# Reshaping an antibody Fv against ClpS

Our target was the ATP-dependent Clp protease adapter protein ClpS from *Acinetobacter baylyi*.

Target sequence: MGDSQSDEPEGDIAVQTAPPELKRPPLYAVVLLNDDYTPMDFVIEILQQYFALNLDQATQVMLTVHYEGKGVAGVYPRDIAETKANQVNNYARSQGHPLLCQIEPKD

Starting VH and VL, each numbered sequentially: VH: EVQLVESGGGLVQPGRSLRLSCTASGFTFSDYWMDWVRQAPGKGLEWVAEIMSKLLIYHTEYAESVKGRFTISRDDSKSIVYLQMNSLRTEDTALYYCTRTDMGLGIGKGNDGMDVWGKGTTVTVSS VL: DIQMTQSPSSVSASVGDRVTITCRASQSVRNHLNWYQQKPGKAPKLLIYKVSNLHSGVPSRFSGSGSGTDFTLTISSLQPEDFASYFCQQRSPTGRTFGGGTKVEME

Folding the sequences together gives this model.
């Protein structure tokens, strides 16, 4: 009887670690609200630092906050959205700005 | 005295280029957003382009009718705003005004209005 | 882009008349709506910014009202120097669109 020597998993070892079942966690928009006092360049800084927007993207979101009253900084699962909102609010207060960041269900 | 003085207008053929200049005096130029607004003979006002202040890293916006053909820029050390107009068309024929806006520093702040206008410079695009 | 529809395109009026000019936006501009006056052969002048705020030196017979999409400029008692063209203008994140204008002329 031949002795079988399979010393490496098949290319489908990933099958045993099968891709996670597809799930769609509820998503939340992280929004910034207009307040008439927070400097425009600080809002751009926040958007670049905490939401990884480039300068053009960050400027457009800031202008949306300015003209429309609120703007979406990003969309994330709830826990991430909450963390980002808390980080932004804590940072804004530490710099003496009233900027308010909240989350909203994304429909 | 607050002044804006446009120059560089003229008669050009379709498809050619022209650069307008607007020299500002009497105010802290770097704090203001600057615009070009045009008016065809006997017609209304049409916004062309805007360049924001140094605070906003000179962000620009364009009317759809000129996007890709026109470029607004500014030189704060000379207090000049420019409009580079490429691929000119007959419908670009107009009196071109330079204007300023005090948007202030804060989100939601500012008075929004174009409170100072130059006398304009005429651009005629004709074959 | 936000479209601005201004009406009427012209009005014939006499000194002392009340003149009303309307401006409608294709979508809300909130309170970011300005009014300008232009006399023949002259550059425009700012009359009213943000719906109802009179620019410095503008007579109190001029007033503005409205919000969202519908806006009105009113001249309560027309004076000889008020025969001119009038333009509304919206500001939004990407637009600074003027209305088509209203010519106020002597009857």
């Amino acid at each position: 009887m031949g002795d079988s020597q399979s010393d490496e998993p098949e290319g489908d070892i990933a099958v045993q670690t099968a891709p996670p079942e597809l799930k769609r966690p509820p998503l939340y928009a992280v929004v910034l609200l207009n307040d008439d006092y927070t400097p425009m360049d600080f809002v751009i800084e926040i958007l670049q630092q905490y939401f990884a927007l480039n300068l053009d993207q960050a400027t457009q979101v800031m202008l949306t906050v300015h003209y429309e009253g609120k703007g979406v900084a990003g969309v994330y699962p709830r826990d991430i959205a909450e963390t980002k909102a808390n980080q932004v609010n804590n940072y804004a207060r530490s710099q003496g700005h009233p900027l308010l960041c909240q989350i909203e269900p994304k429909d | 005295e607050v002044q804006l003085v446009e120059s560089g207008g003229g008669l050009v053929q379709p498809g050619r280029s022209l650069r307008l200049s607007c020299t500002a005096s009497g105010f802290t130029f770097s704090d203001y957003w600057m615009d070009w607004v045009r008016q065809a003979p006997g017609k209304g006002l049409e916004w062309v382009a805007e360049i924001m202040s140094k605070l906003l890293i000179y962000h620009t916006e364009y009317a759809e009718s000129v996007k890709g053909r026109f470029t607004i820029s500014r030189d704060d050390s000379k207090s000049i705003v420019y409009l580079q107009m490429n691929s000119l068309r007959t419908e670009d024929t107009a009196l071109y005004y330079c204007t300023r806006t005090d948007m202030g520093l804060g989100i939601g702040k500012g008075n929004d209005g174009m409170d100072v206008w130059g006398k304009g410079t005429t651009v005629t695009v004709s074959s | 882009d936000i479209q601005m529809t201004q009406s009427p395109s012209s009005v014939s009026a006499s000194v002392g008349d009340r003149v009303t000019i309307t401006c409608r936006a294709s979508q809300s501009v909130r309170n970011h709506l300005n009014w300008y006056q232009q006399k023949p052969g002259k550059a425009p002048k700012l009359l009213i910014y943000k719906v109802s705020n009179l620019h410095s030196g503008v007579p109190s017979r001029f007033s503005g009202s409205g919000s969202g999409t519908d806006f009105t400029l009113t001249i309560s008692s027309l004076q000889p120097e008020d025969f001119a063209s009038y333009f509304c203008q919206q500001r939004s994140p990407t637009g600074r669109t003027f209305g088509g204008g209203t010519k106020v002329e002597m009857e």

All the structures and outcomes here were predicted by computer, and none was tested experimentally.

## CDR-H3 and the VL loops

We began with VH W33V, VH G108N and VL P93N. The tryptophan had touched target M40, the glycine backbone had hydrogen-bonded to target N34 and H66, and the proline had rested against target L63, T64, Y67 and E68. Predicted binding trailed that of the parent sequence, our best design so far, so we kept the parent. Both asparagines found hydrogen bonds, but the valine made no lasting contact. Perhaps the polar gains could not repay the lost packing.

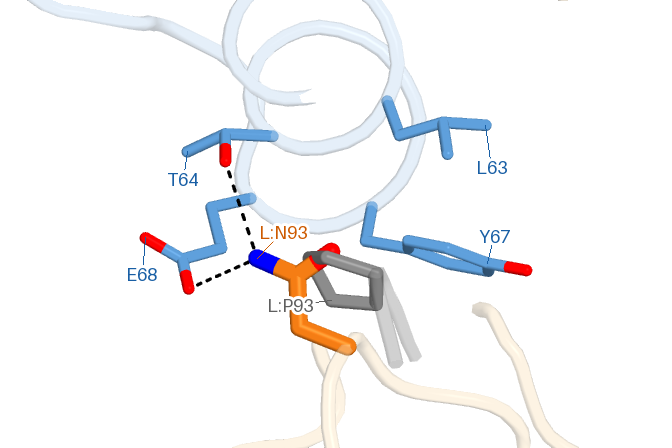
VL P93N, with the old side chain gray, the new one orange, and target L63, T64, Y67 and E68 blue. Here and below, any dashes link polar atoms that lie close in one sampled model; the text goes by what most predictions agree on, which may be fewer bonds.

Next came VH L56H, VH I107L and VL P93L, replacing that same proline. VH L56 had touched target M40 and M62, while VH I107 had nestled among target N34, D35, T38, M40, V43 and M62. In the model, this variant engaged the target less strongly than the parent did. The histidine kept the old partners, but VH L107 lost its packing against target D35, T38 and M40 while reaching V65, suggesting that shape mattered in this pocket.

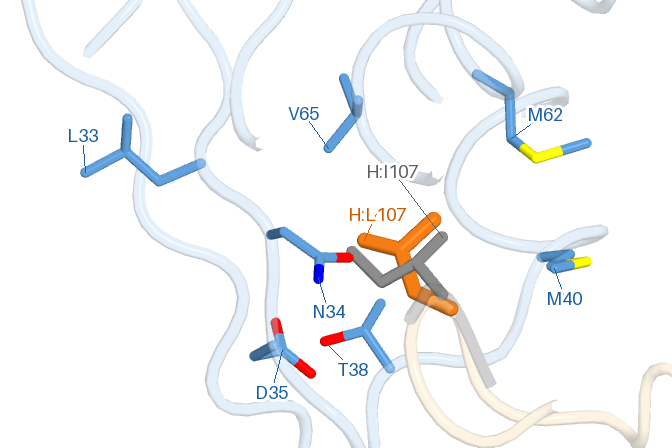
VH I107L among target N34, T38, M40, M62 and V65.

We then paired VH G106R with VL H32F. The glycine had only skimmed target D36 through M40 and H66, and the histidine had touched target Y67. The predicted interface became stronger, and this variant became the parent sequence. The arginine lay against target Y37 and hydrogen-bonded to its backbone, while the phenylalanine met both target H66 and Y67. Added packing against either set of rings could have helped.

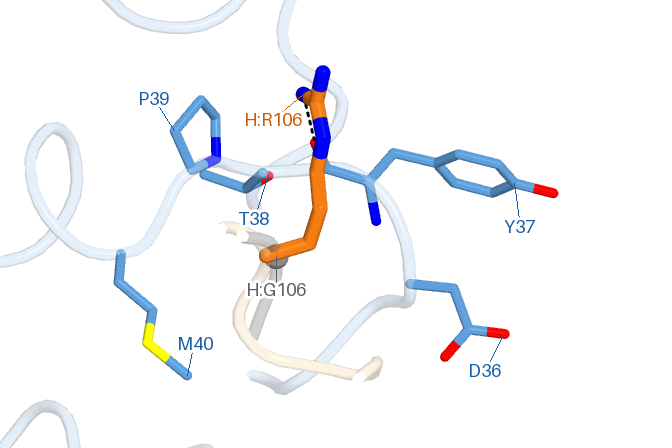
VH G106R beside target D36 through M40.

## CDR-H2 and its neighbours

Another variant combined VH H59D, VH K109H and VL P93W. On the target, the histidine had contacted T59 and Q60, the lysine D36, and the proline L63, T64 and Y67. Computed binding fell behind the parent's. The tryptophan reached target Q60, but the aspartate and the new histidine largely lost contact, which may have outweighed that gain.

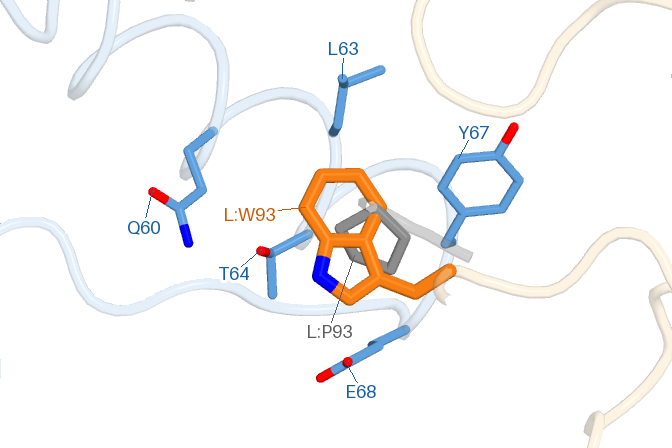
VL P93W near target Q60, L63, T64 and Y67.

What about VH M52R and VH L55K, whose original residues had touched target L63 and D41, respectively? This variant was predicted to engage ClpS less strongly than the parent did. The lysine formed a salt bridge with target D41, and the arginine added target T59. However, VH L56 lost target M40, and VH H59 lost target T59 and Q60. The new charges may have come at their neighbours' expense.

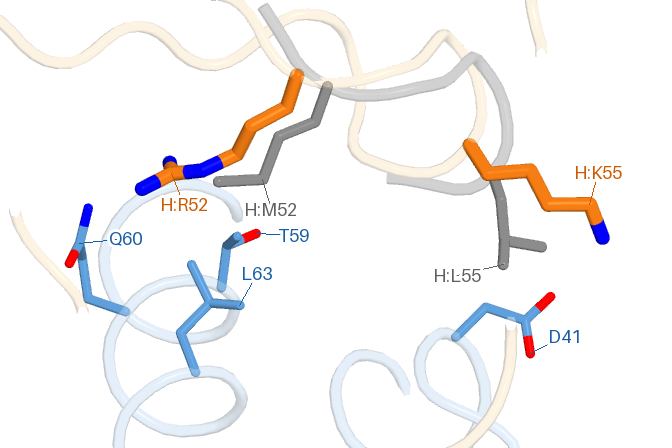
VH M52R and VH L55K with target D41, T59, Q60 and L63.

## The CDR-H3 tip and its flanks

We next tried VH I57R, at a residue touching target L55, with VH I107K, in the pocket lined by target M40, V43 and M62. The modelled interface became far weaker. The antibody shifted, and although the arginine made a salt bridge with target D56, the lysine only grazed target Y37 and P39. A largely nonpolar pocket probably could not pay the cost of burying that charge.

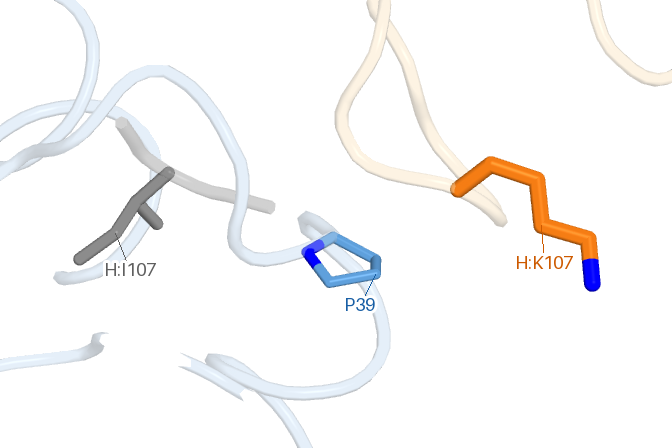
VH I107K near target P39, with the old binder overlaid on the new pose.

VH I107S changed the same pocket residue, together with VH G108K, where glycine had lightly brushed target N34, D35, D36 and H66. Predicted binding trailed the parent's by a wide margin. The antibody again moved, leaving the serine outside the pocket and the lysine against target D36, Y37 and T38. A small polar side chain was probably a poor substitute for a hydrophobic anchor, though the lysine may have contributed.

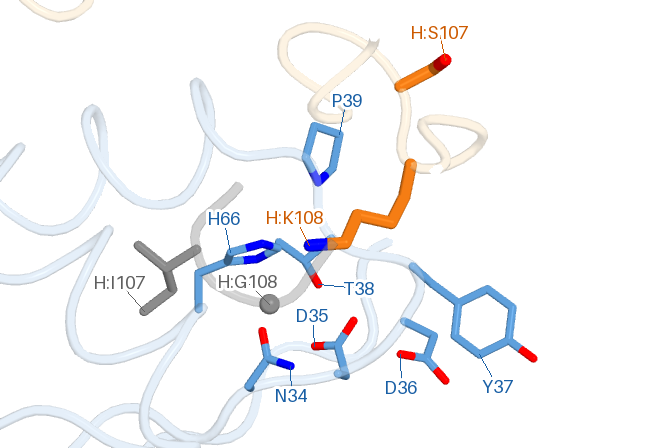
VH I107S and VH G108K with target N34 through P39 and H66, the old binder superimposed on the new pose.

Then came VH L105Y, VH G108N and VL P93I. The leucine had made a backbone hydrogen bond to target M40, the glycine had hovered near target N34 through D36, and the proline had touched target L63, T64 and Y67. The variant was expected to engage about as strongly as the parent, which we retained. The tyrosine reached target P39 and the asparagine bonded to target N34 and D36, but VL I93 lost target T64, and VH I107 lost target N34 and M40. Gains and losses apparently cancelled.

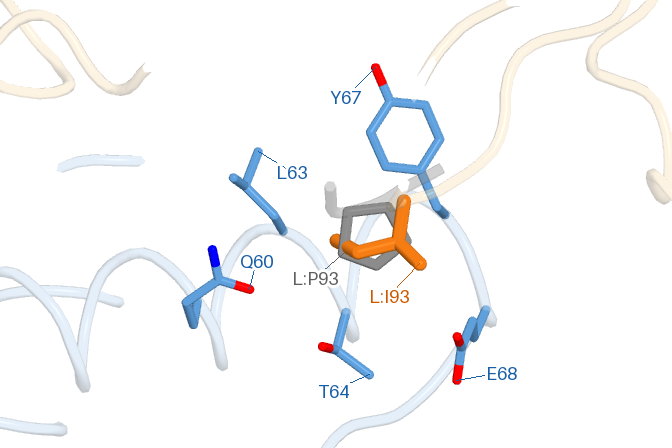
VL P93I beside target L63, T64, Y67 and E68.

Our next mutations were VH I57T, VH L105R and VH D112E. The isoleucine had touched target L55, the leucine had held its backbone bond to target M40, and the aspartate had scarcely reached target H66 and Y67. The computed interface grew stronger, and all three were carried forward. The threonine kept its contact, and the arginine added target P39. The glutamate hydrogen-bonded to target H66 and Y67, plausibly thanks to its extra methylene, although its contribution was not isolated.

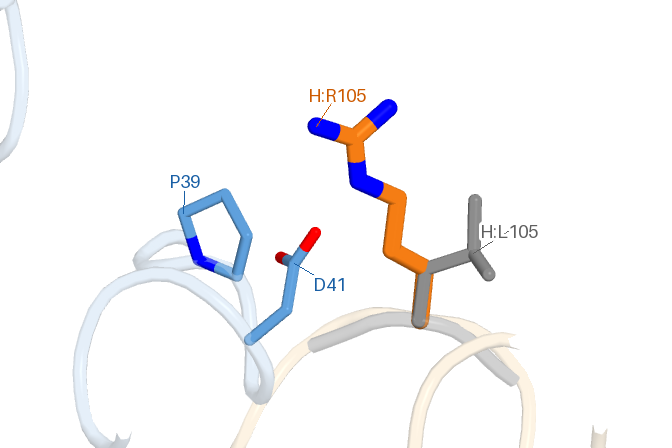
VH L105R near target P39 and D41.

VH R105G alone then removed the side chain resting on target P39. Predicted binding resembled that of the parent, so arginine stayed. Glycine preserved the backbone bond to target M40, suggesting that the side chain mattered little here and that the preceding gain owed more to the other mutations.

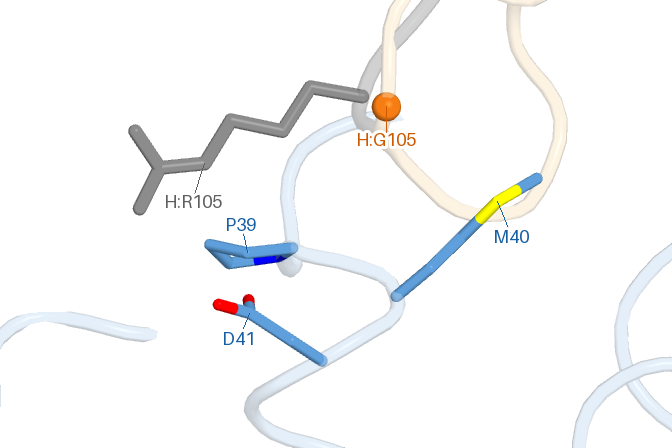
VH R105G alongside target P39, M40 and D41.

VH I107F replaced the isoleucine sitting among target N34, D35, T38, M40, V43 and M62. In the prediction, this variant engaged ClpS more strongly than the parent did, and it became the new parent sequence. The phenylalanine kept the backbone bond to target T38 and, while giving up N34, extended its packing to target D36, V65 and H66. Here a single mutation earned the credit, most likely because its ring filled the pocket more completely.

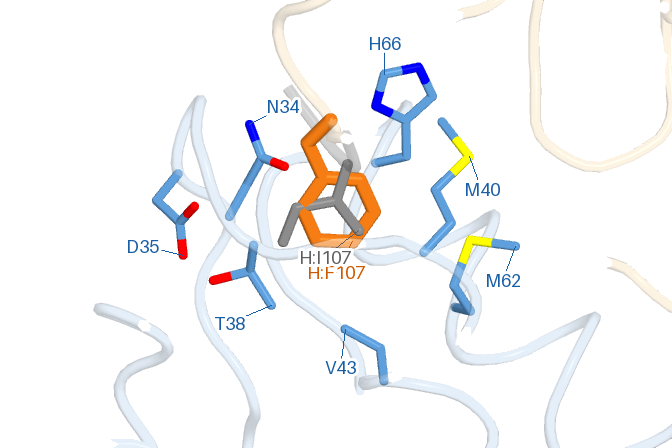
VH I107F among target T38, M40, V43, M62 and H66.

We followed with VH R105V and VH G108H. By now the arginine had both touched target P39 and formed a salt bridge with D41, while the glycine had shared a backbone bond with target D36. The predicted interface became much weaker. The valine kept only its backbone bond, and the histidine pressed against target N34, D36 and H66, while VH F107 lost D36. Since removing the arginine had been tolerated earlier, crowding by histidine seemed the likelier cause, though the lost salt bridge could also have mattered.

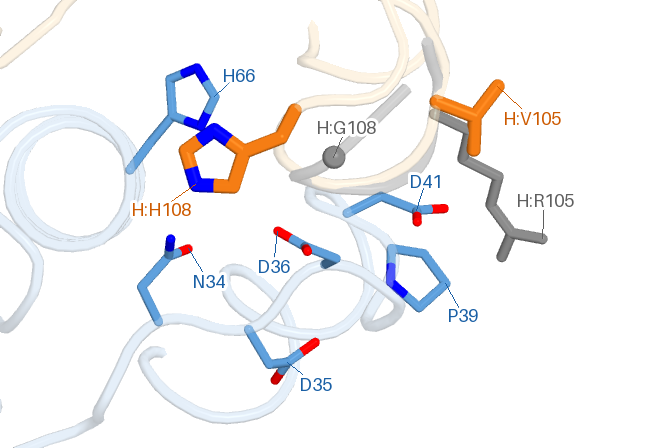
VH G108H and VH R105V with target N34, D36, P39, D41 and H66.

## The pocket and its rim

Next we combined VH L56E with VL T94L. The leucine had lain against target M40, D41 and M62, whereas the threonine had hardly met target Q60. Modelled binding fell far short of the parent's. Neither new residue made firm contact, and VH R105 lost its salt bridge. Glutamate probably suited neither the two methionines nor the acidic target D41.

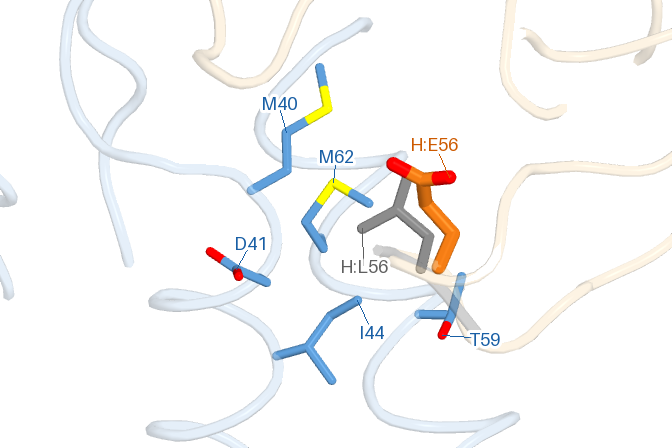
VH L56E near target M40, D41, I44 and M62.

VH F107M replaced the ring in the pocket, and VL R91K replaced an arginine that had touched and hydrogen-bonded to target Y67. The variant was computed to engage less strongly than the parent did. The lysine preserved both interactions, while the methionine kept the hydrophobic partners but lost target D35 and D36. A flexible chain may have filled the space less well than a rigid ring.

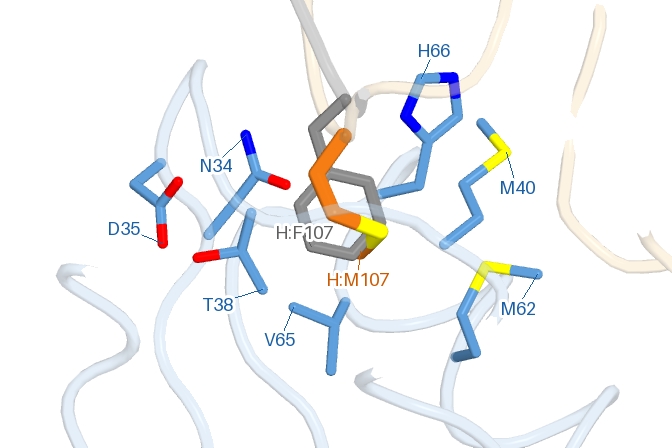
VH F107M among target D35, T38, M40, M62, V65 and H66.

We also tried VH G108N by itself, at the glycine whose backbone had bonded to target D36. The predicted interface became neither stronger nor weaker, and glycine remained. The asparagine hydrogen-bonded to target D35 and D36, just as VH F107 lost contact with them. It looked like an even trade.

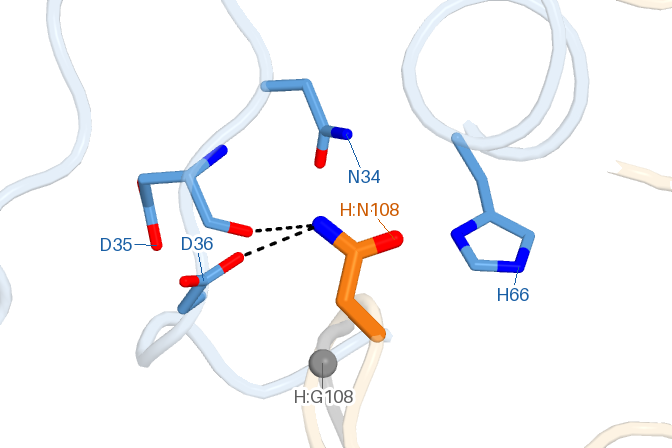
VH G108N beside target N34, D35, D36 and H66.

## Around target H66 and Y67

VH F107M returned to the pocket, now with VL R30K. That arginine had bonded to the backbone of target H66 and Y67 and leaned on E68. Predicted binding lagged behind the parent's. The methionine again lost target D35 and D36, and the lysine retained only target E68. Either could have been costly, since lysine offers less scope for hydrogen bonding than arginine's broad guanidinium group.

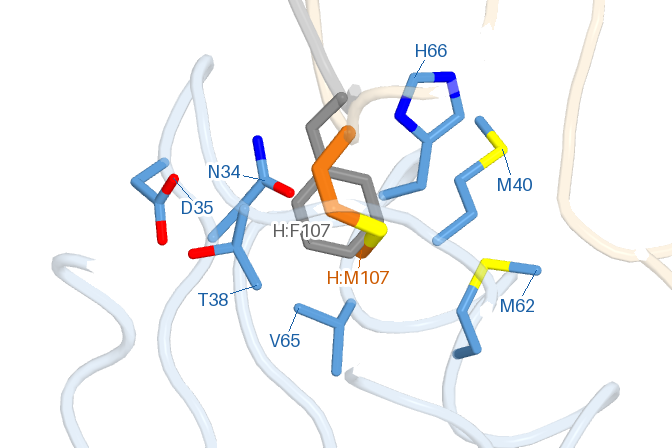
VH F107M with target N34, D35, M40, M62 and H66.

Then we made VH M52L, VH G104F and VH E112F. The methionine had touched target L63, the glycine had grazed target M40, and the glutamate had bonded to target H66 and Y67. In the model, this variant engaged far less strongly than the parent did. The antibody sat differently altogether, with VH L52 on target L55, VH F104 on target P39, and VH F112 against target M40, T59, M62 and L63. The added rings may not have fitted the original arrangement, but the rearrangement obscured each mutation's role.

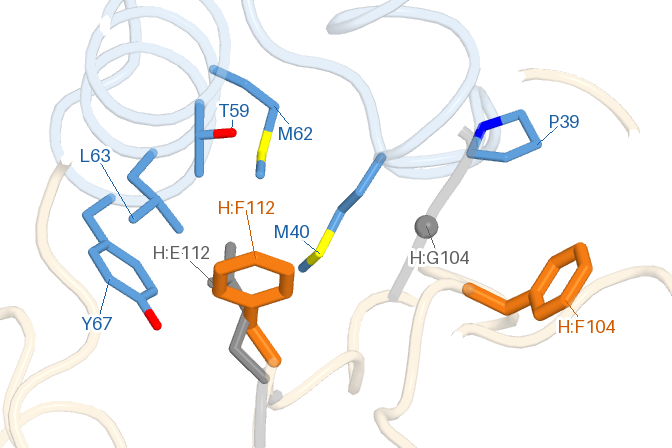
VH E112F and VH G104F with target P39, M40, M62, L63 and Y67, the old binder overlaid on the new pose.

VH E112N and VL R91F changed two residues that had hydrogen-bonded to target Y67, the glutamate also bonding to H66. The computed interface became weaker. The asparagine held only target H66, and the phenylalanine touched Y67 without a hydrogen bond. That tyrosine apparently needed polar partners as well as packing.

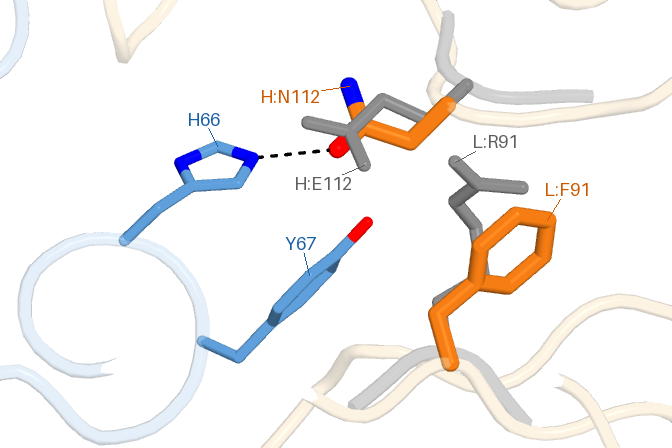
VH E112N and VL R91F beside target H66 and Y67.

## The whole interface

The best design carried VH I57T, L105R, G106R, I107F and D112E, together with VL H32F. It was predicted to bind far better than the starting antibody, with a confidently modelled interface.

Its sequence: VH: EVQLVESGGGLVQPGRSLRLSCTASGFTFSDYWMDWVRQAPGKGLEWVAEIMSKLLTYHTEYAESVKGRFTISRDDSKSIVYLQMNSLRTEDTALYYCTRTDMGRRFGKGNEGMDVWGKGTTVTVSS VL: DIQMTQSPSSVSASVGDRVTITCRASQSVRNFLNWYQQKPGKAPKLLIYKVSNLHSGVPSRFSGSGSGTDFTLTISSLQPEDFASYFCQQRSPTGRTFGGGTKVEME

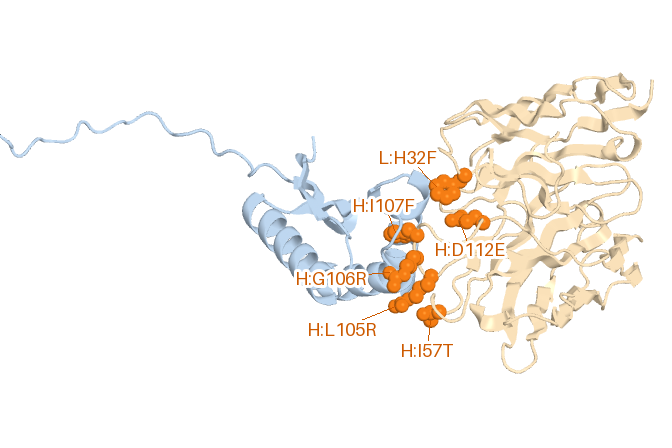
The whole final complex, with ClpS pale blue, the antibody pale orange, and side chains that differ from the start as orange spheres.

So what did ClpS want from a binder? Above all, the predictions favored a large hydrophobic anchor at VH 107, reaching target M40, V43, M62 and V65. Phenylalanine beat isoleucine directly, while variants containing leucine or methionine fell behind their parents. Backbone bonds from VH 105, 107 and 108 held the surrounding loop. The side chain at VH 105 appeared forgiving, and VH 108 accepted glycine or asparagine.

Around that anchor, the favored designs had leucine at VH 56 against the target methionines and arginine at VH 106 along target Y37. They met target H66 and Y67 with hydrogen bonds from VH E112, VL R30 and VL R91, plus packing from VL F32 and VL P93. These preferences came from combined mutations, so each was less certain.

The predictions argued against lysine or serine at the anchor, an acid at VH 56, bulky rings at VH 104, 108 or 112, and new polar contacts bought at the cost of existing packing.